Client: Which surface of the target, a DUF3888 domain-containing protein, does this 87-residue minibinder cover?

Target: MKHKFILYILCCLMLFTTTGFSHPSQIPNQEYLHERALIGTLSPSIYNAIAGYYGSTKLFDSEKMISVEQSPAGSNIYIVKVQVTTFEGPQNPPYGIETVTLRVGFQGITVINFQHRDKA

Starting binder: PSEKEKIAKKIAEDAKKVLKDLGLEVVEVEFDPEEGTLTLTLRDAKTGPPAGYATVNLDEKEVIFNFEEGNFNYLNPMHKIVEKNLQ

Predicted starting complex, target first:
Amino acid sequence: MKHKFILYILCCLMLFTTTGFSHPSQIPNQEYLHERALIGTLSPSIYNAIAGYYGSTKLFDSEKMISVEQSPAGSNIYIVKVQVTTFEGPQNPPYGIETVTLRVGFQGITVINFQHRDKA
Amino acid sequence: PSEKEKIAKKIAEDAKKVLKDLGLEVVEVEFDPEEGTLTLTLRDAKTGPPAGYATVNLDEKEVIFNFEEGNFNYLNPMHKIVEKNLQ
């Protein structure tokens, strides 16, 4: 008798747990916030490189931190790579994939590599 | 020569002409037929050694610029040259 009662409780708990799960918390951790803030400080340099390539201001979104590395190792100089998607008008095709590599140090931010690829 | 090699030669010829007006010299041209990759080695005549590289992947329509000092003034000319020849 007690085993059947316990089984019913477990079944009910499994039903409640499955119905209550929707999607993860939207409160990002500190490392994500630091990454987004870093991208924000790099945005003028990213805009300038993209505008240099296209000859005019180009809209973009989907900013993604690809990597951050010291260069040389143990220095105060960081090589940061950020990728964005460029688009026309209200996020219309054609799309471009732009990868911008920046040298970041106490003396400033310099774009050192730019890569463009058409997105099909 | 392959069709890609002909396109790569045309891009290199156009780049030599257009970039010269910007004070840049193309000091080396390399085409890898297996990768489909054209590489241009660039020099600023005033500053001496190579100023950077421009790489065009003809299969992916991909353009890569490696440069010193964040000088963007050759990016748009190269974009136009590549667009013209890879349409």

Consultant: It covers a strand, target T110 to D118, and a helical patch with its adjoining loop, target N48 to G55. The binder's fourth strand pairs with the target strand through backbone hydrogen bonds, while a loop and its second helix meet the helical patch. All structures and effects on binding here are computed predictions, not measurements.

Client: Call the best design so far the parent. What does the first trial, E69H+N76M, do?

Consultant: It scores level with the parent, which stays. Binder loop residue E69 only grazes target T110, and histidine finds no lasting partner. In the second helix, M76 gives up asparagine's hydrogen bond to the target Y53 backbone but keeps the main-chain bond to target G52 and contact with G55. Binder N66 gains a hydrogen bond to target N113.

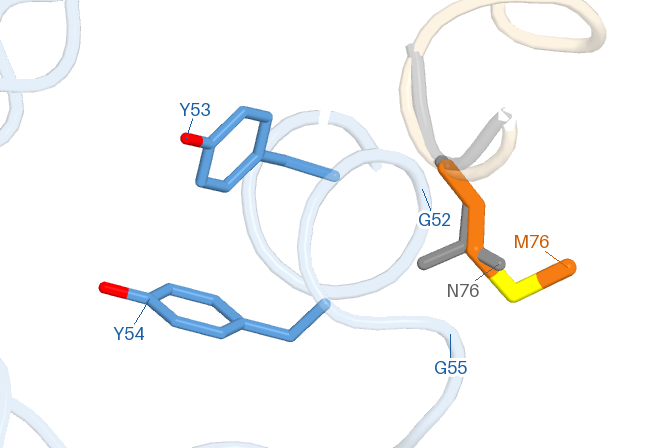
N76M beside target G52, Y53, Y54 and G55, with the old side chain gray, the new one orange and target residues blue. Dashes in these pictures mark polar contacts in a single prediction; a bond that most other predictions lack is treated as absent in the text.

Client: What about V63I, in the fourth strand?

Consultant: It is predicted to bind more tightly. The backbone bond to target H116 remains, and isoleucine, one carbon larger, now reaches target Y53. It probably adds nonpolar contact while keeping the branched shape that suits a strand. The bond from binder N66 to target N113 appears here too. V63I is carried forward.

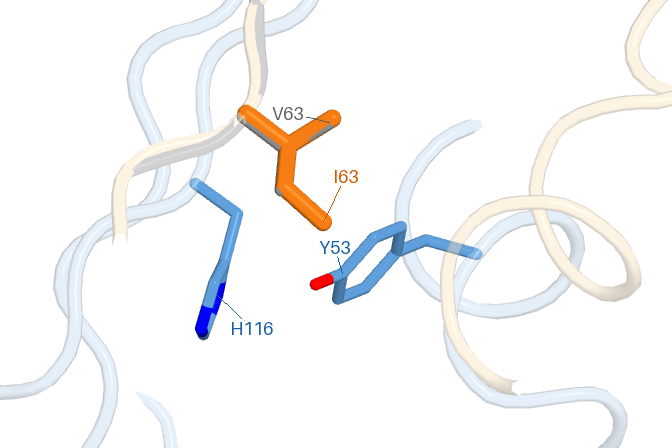
V63I with target Y53 and H116.

Client: And K61H+I64G, on the same strand?

Consultant: Predicted binding is about the same, so neither is kept. Either residue at binder position 61 only skims target H116 to D118. Glycine removes I64's packing against target Q115, binder E62 loses its packing there too, and binder N66 loses its hydrogen bond. A new salt bridge from E62 to target R117 may compensate.

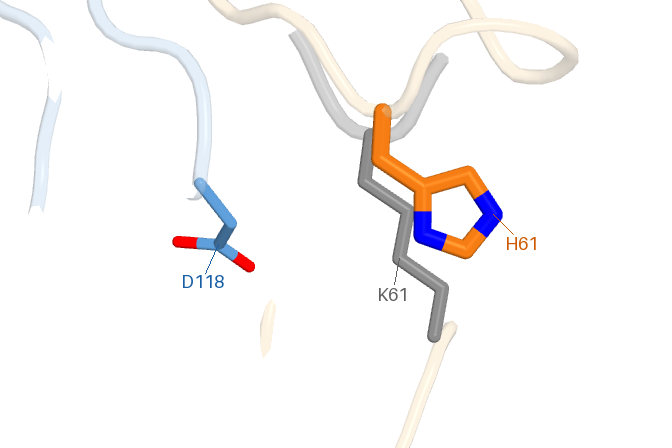
K61H with target D118.

Client: How does H79I fare in the second helix?

Consultant: It scores far below the parent. Binder H79 both lies against target Y53 and hydrogen-bonds to it. The variant cannot be placed reliably on the target, so its contacts are unknown, but isoleucine offers neither a flat ring nor a polar side chain, which plausibly explains the drop.

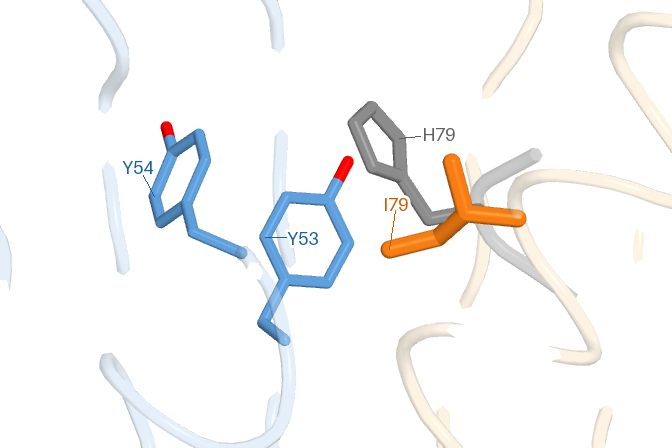
H79I with target Y53 and Y54.

Client: What happens with L75M, a turn earlier?

Consultant: The modelled interaction gets stronger. Leucine touches target G52, Y53 and F114; methionine keeps these and adds target A49, while binder F72 gains contact with target G52. The longer, flexible chain seems to fit better where the target's helix and strand meet. The parent now carries V63I+L75M.

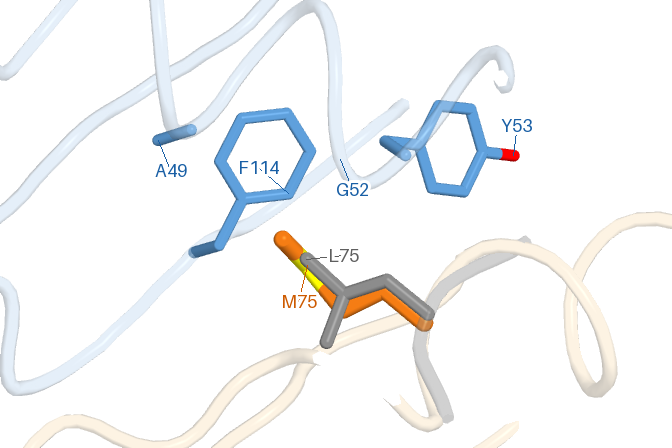
L75M with target A49, G52, Y53 and F114.

Client: Back on the strand, what does F67W do?

Consultant: The predicted effect is neutral, and the parent stays. Phenylalanine rests against target V111 through F114, whereas tryptophan keeps only the backbone bond to target I112. Binder F72 and N76 also lose some contacts with the helical patch. New hydrogen bonds, from binder N66 to target I112 and binder E68 to target R103, may offset that.

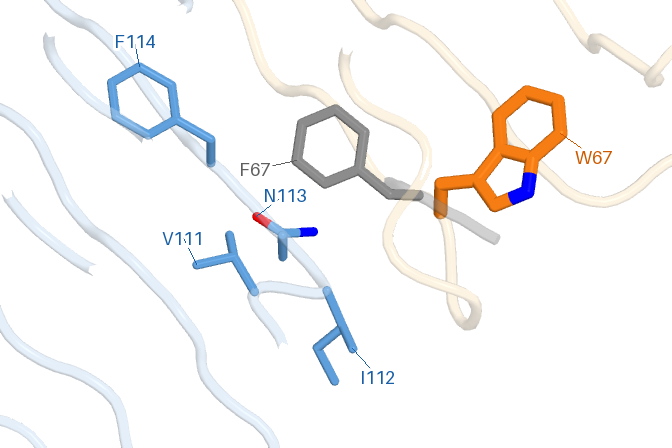
F67W with target V111, I112, N113 and F114.

Client: And F67Y?

Consultant: It is predicted to bind more weakly. Tyrosine likewise keeps the backbone bond and loses the packing, but no new bonds appear, and binder F72 comes away from target N48, A49 and G52. The added hydroxyl may be hard to accommodate without disturbing that neighboring loop.

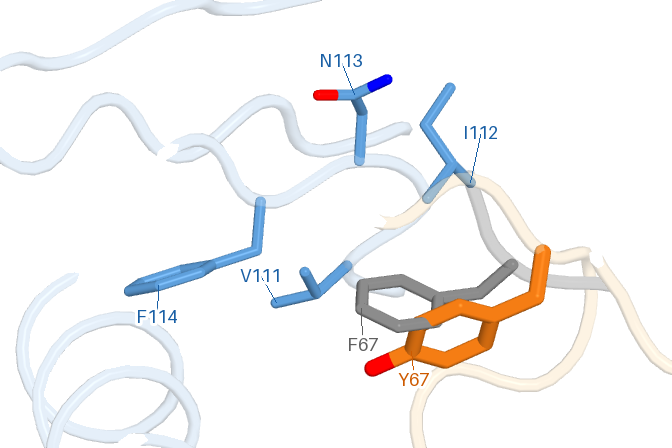
F67Y with target V111, I112, N113 and F114.

Client: What comes of F65Q+F67S?

Consultant: Predicted binding is far weaker. Binder F65 normally sits against target Y53 and F114, linking helix and strand. Both polar replacements keep their strand pairing but lose their packing, and binder F72 shifts from the helical patch toward target I112. Backbone pairing alone appears insufficient, though this trial cannot divide the loss between the mutations.

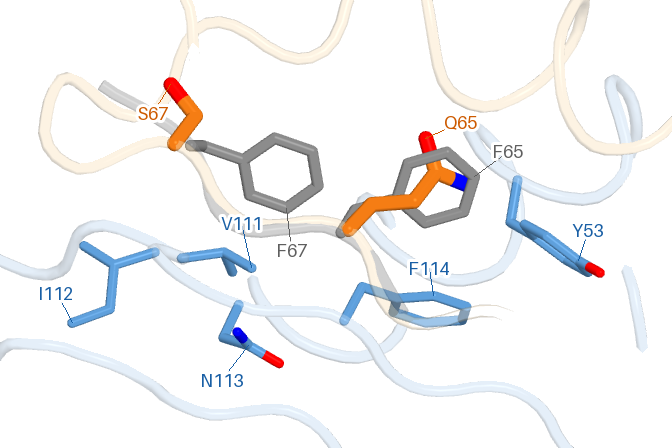
F65Q+F67S with target Y53 and V111 to F114.

Client: How about F65L+G70S?

Consultant: The pair scores below the parent. Leucine is hydrophobic, yet it does not reproduce the ring's fit against target Y53 and F114, and binder M75 loses target A49. In the loop, S70 gains a hydrogen bond to the target V111 backbone. The lost packing is a likely cause, but neither mutation is isolated.

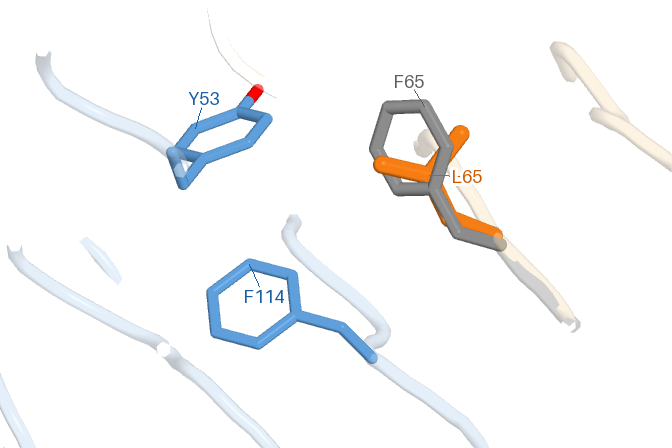
F65L with target Y53 and F114.

Client: What does F65T do alone?

Consultant: The predicted effect is strongly negative. Threonine keeps the backbone bonds to target N113 and F114 and even adds a hydrogen bond to the F114 backbone, but packing against target Y53 and F114 disappears. This single mutation suggests that the phenyl ring supplies something an extra polar bond cannot replace.

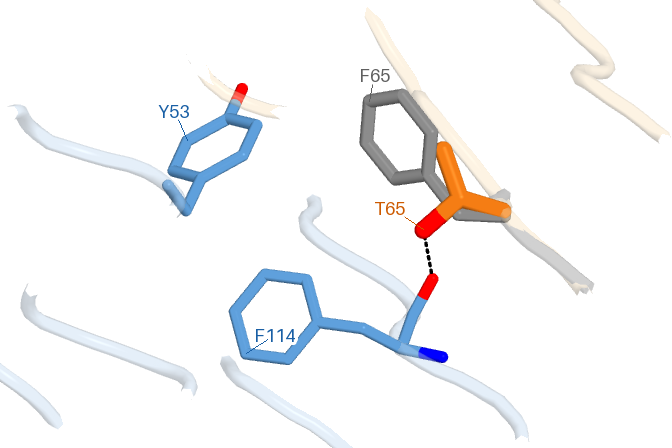
F65T with target Y53 and F114.

Client: And its neighbor, N66S?

Consultant: Predicted binding is essentially unchanged, so it is not kept. Both residues merely brush target I112 and N113. Side chains alternate sides along a strand, so binder position 66 probably faces away from the surface that F65 occupies.

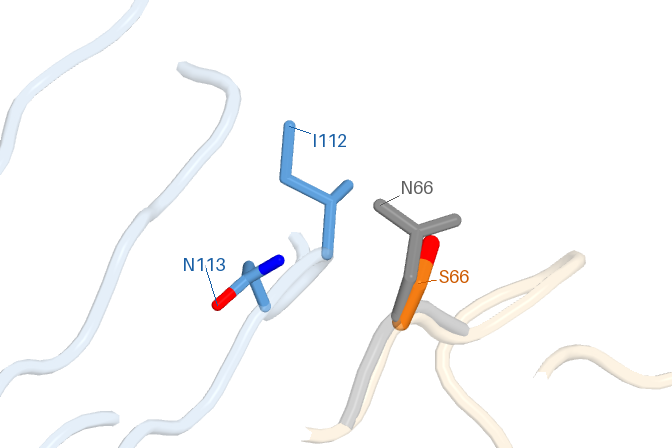
N66S with target I112 and N113.

Client: What is the outcome for I64E+F65W?

Consultant: The modelled interaction gets much weaker. E64 still touches target Q115 and adds packing and a hydrogen bond with target N113. W65 retains strand pairing but no longer nestles against target Y53 and F114. Tryptophan may be too bulky for that spot, although the glutamate could also contribute.

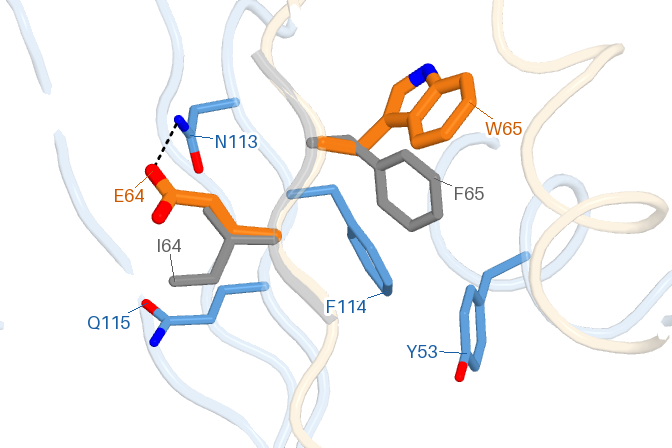
I64E+F65W with target Y53, N113, F114 and Q115.

Client: What about M75R, in the helix?

Consultant: It scores far below the parent. Methionine sits among target A49, G52, Y53 and F114, while the arginine variant yields no trustworthy bound arrangement. Burying a long, charged side chain in that largely nonpolar patch would presumably be costly.

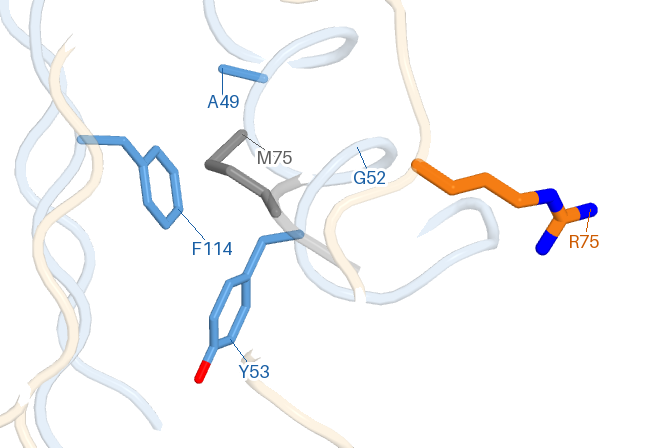
M75R laid onto the parent's pose, with target A49, G52, Y53 and F114.

Client: And N76Q?

Consultant: It scores on a par with the parent, which stays. Glutamine loses asparagine's hydrogen bonds to the backbone of target Y53 and Y54, but preserves the main-chain bond to target G52 and contact with G55. Those side-chain bonds seem dispensable.

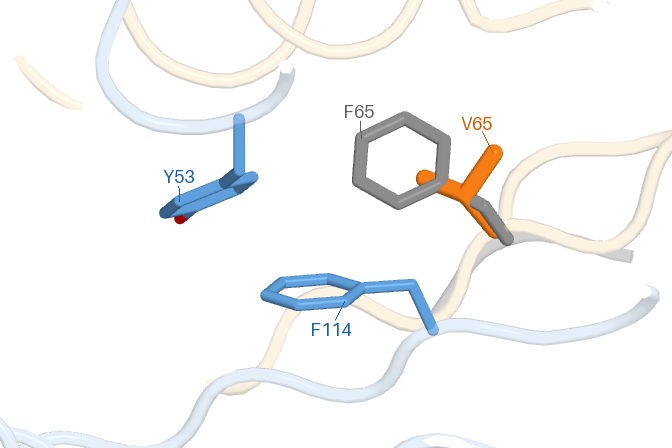
F65V with target Y53 and F114.

Client: How does F65V+H79Y compare with that same parent?

Consultant: It is predicted to bind much more weakly. Valine loses the packing against target Y53 and F114. Y79 touches target Y53 and Y54 but lacks histidine's hydrogen bond. Gains elsewhere, including a salt bridge from binder E69 to target R103, do not make up for it. Either mutation, or both, could be responsible.

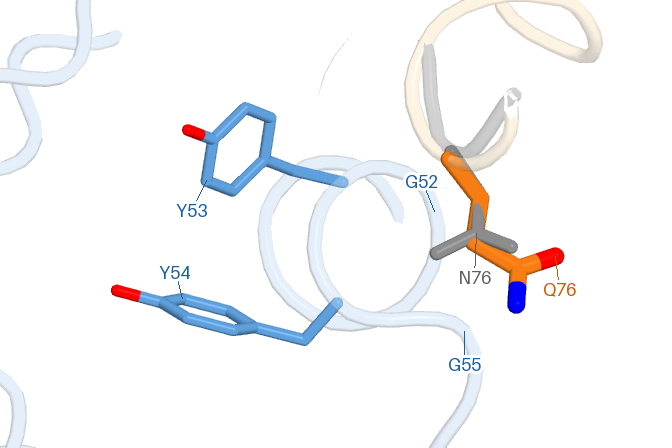
N76Q with target G52, Y53, Y54 and G55.

Client: What about Y53K+F67I, where Y53 is the binder's own?

Consultant: Predicted binding is stronger, and both mutations join the parent. Binder position 53, in the third strand, has no persistent target contact before or after. I67 keeps the backbone bond to target I112 and packing with I112 and N113, but gives up target V111 and F114. The contacts do not explain the gain, and neither mutation can be credited alone.

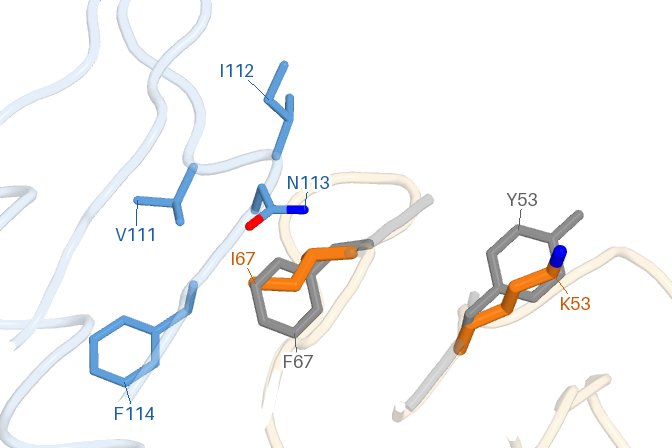
Y53K+F67I with target V111, I112, N113 and F114.

Client: What does E62F+I64A do?

Consultant: The modelled interaction holds steady, and the pair is not kept. F62 trades a hydrogen bond to target Q115 for contact with target R117, and both new side chains still touch Q115. These strand positions appear to tolerate quite different chemistry.

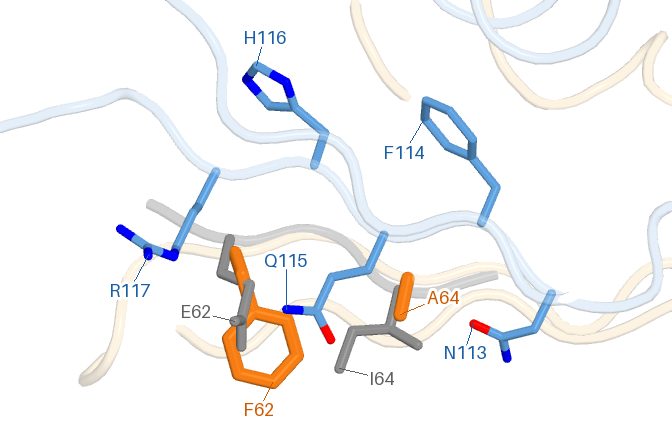
E62F+I64A with target N113 to R117.

Client: And N66D?

Consultant: It scores about the same, leaving the parent in place. Aspartate turns a glancing contact into a hydrogen bond with target N113. Such a bond may add little when water can satisfy both partners equally well.

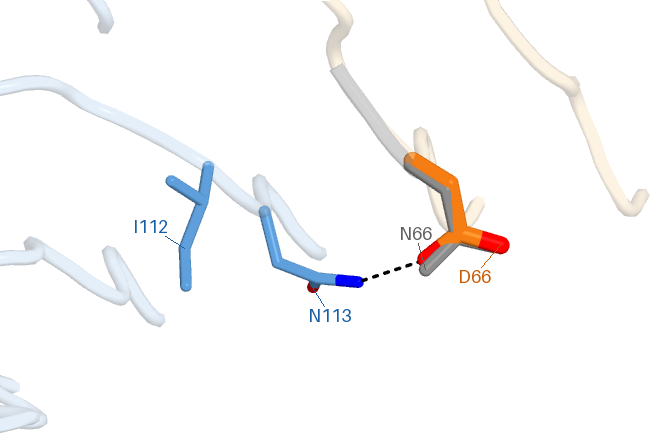
N66D with target I112 and N113.

Client: What happens with N76E?

Consultant: The predicted effect is neutral, so N76 stays. Like glutamine, glutamate keeps the main-chain bond to target G52 and contact with G55 while losing the side-chain bonds. Binder H79 switches its hydrogen bond to the backbone of target Y53.

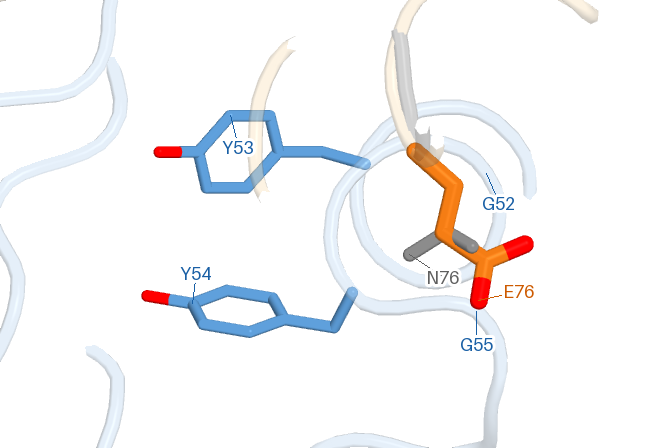
N76E with target G52, Y53, Y54 and G55.

Client: Which design is best overall?

Consultant: The one carrying Y53K+V63I+F67I+L75M. It scores far above the start, and its interface is predicted with confidence.

Its sequence: PSEKEKIAKKIAEDAKKVLKDLGLEVVEVEFDPEEGTLTLTLRDAKTGPPAGKATVNLDEKEIIFNIEEGNFNYMNPMHKIVEKNLQ

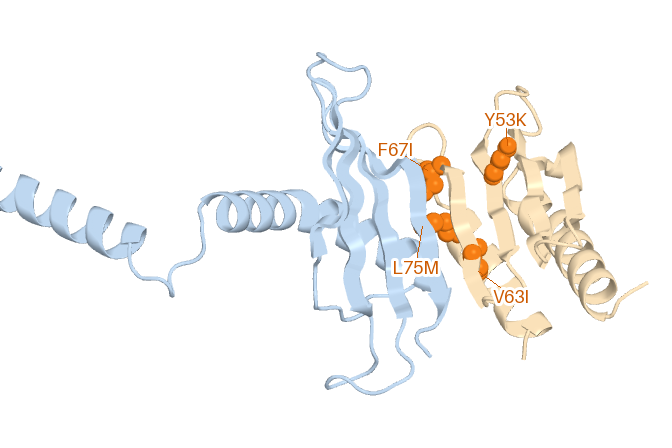
The whole final complex, with the target pale blue, the binder pale orange and side chains that differ from the start as orange spheres.

Client: So what does this target want from a binder?

Consultant: The predictions favor a strand paired with target I112, F114 and H116, plus close-fitting side chains around target Y53 and F114. On the binder, that means isoleucine at 63, phenylalanine at 65, methionine at 75 and histidine at 79, with F72 covering the target helix. Position 67 takes a hydrophobic residue, scoring best as isoleucine alongside K53. Binder positions 62, 64, 66 and 76 are more forgiving.

The predictions argue against arginine at 75, isoleucine at 79, tyrosine at 67 and replacing F65, since every variant lacking that ring scores lower, even when it gains hydrogen bonds or a salt bridge.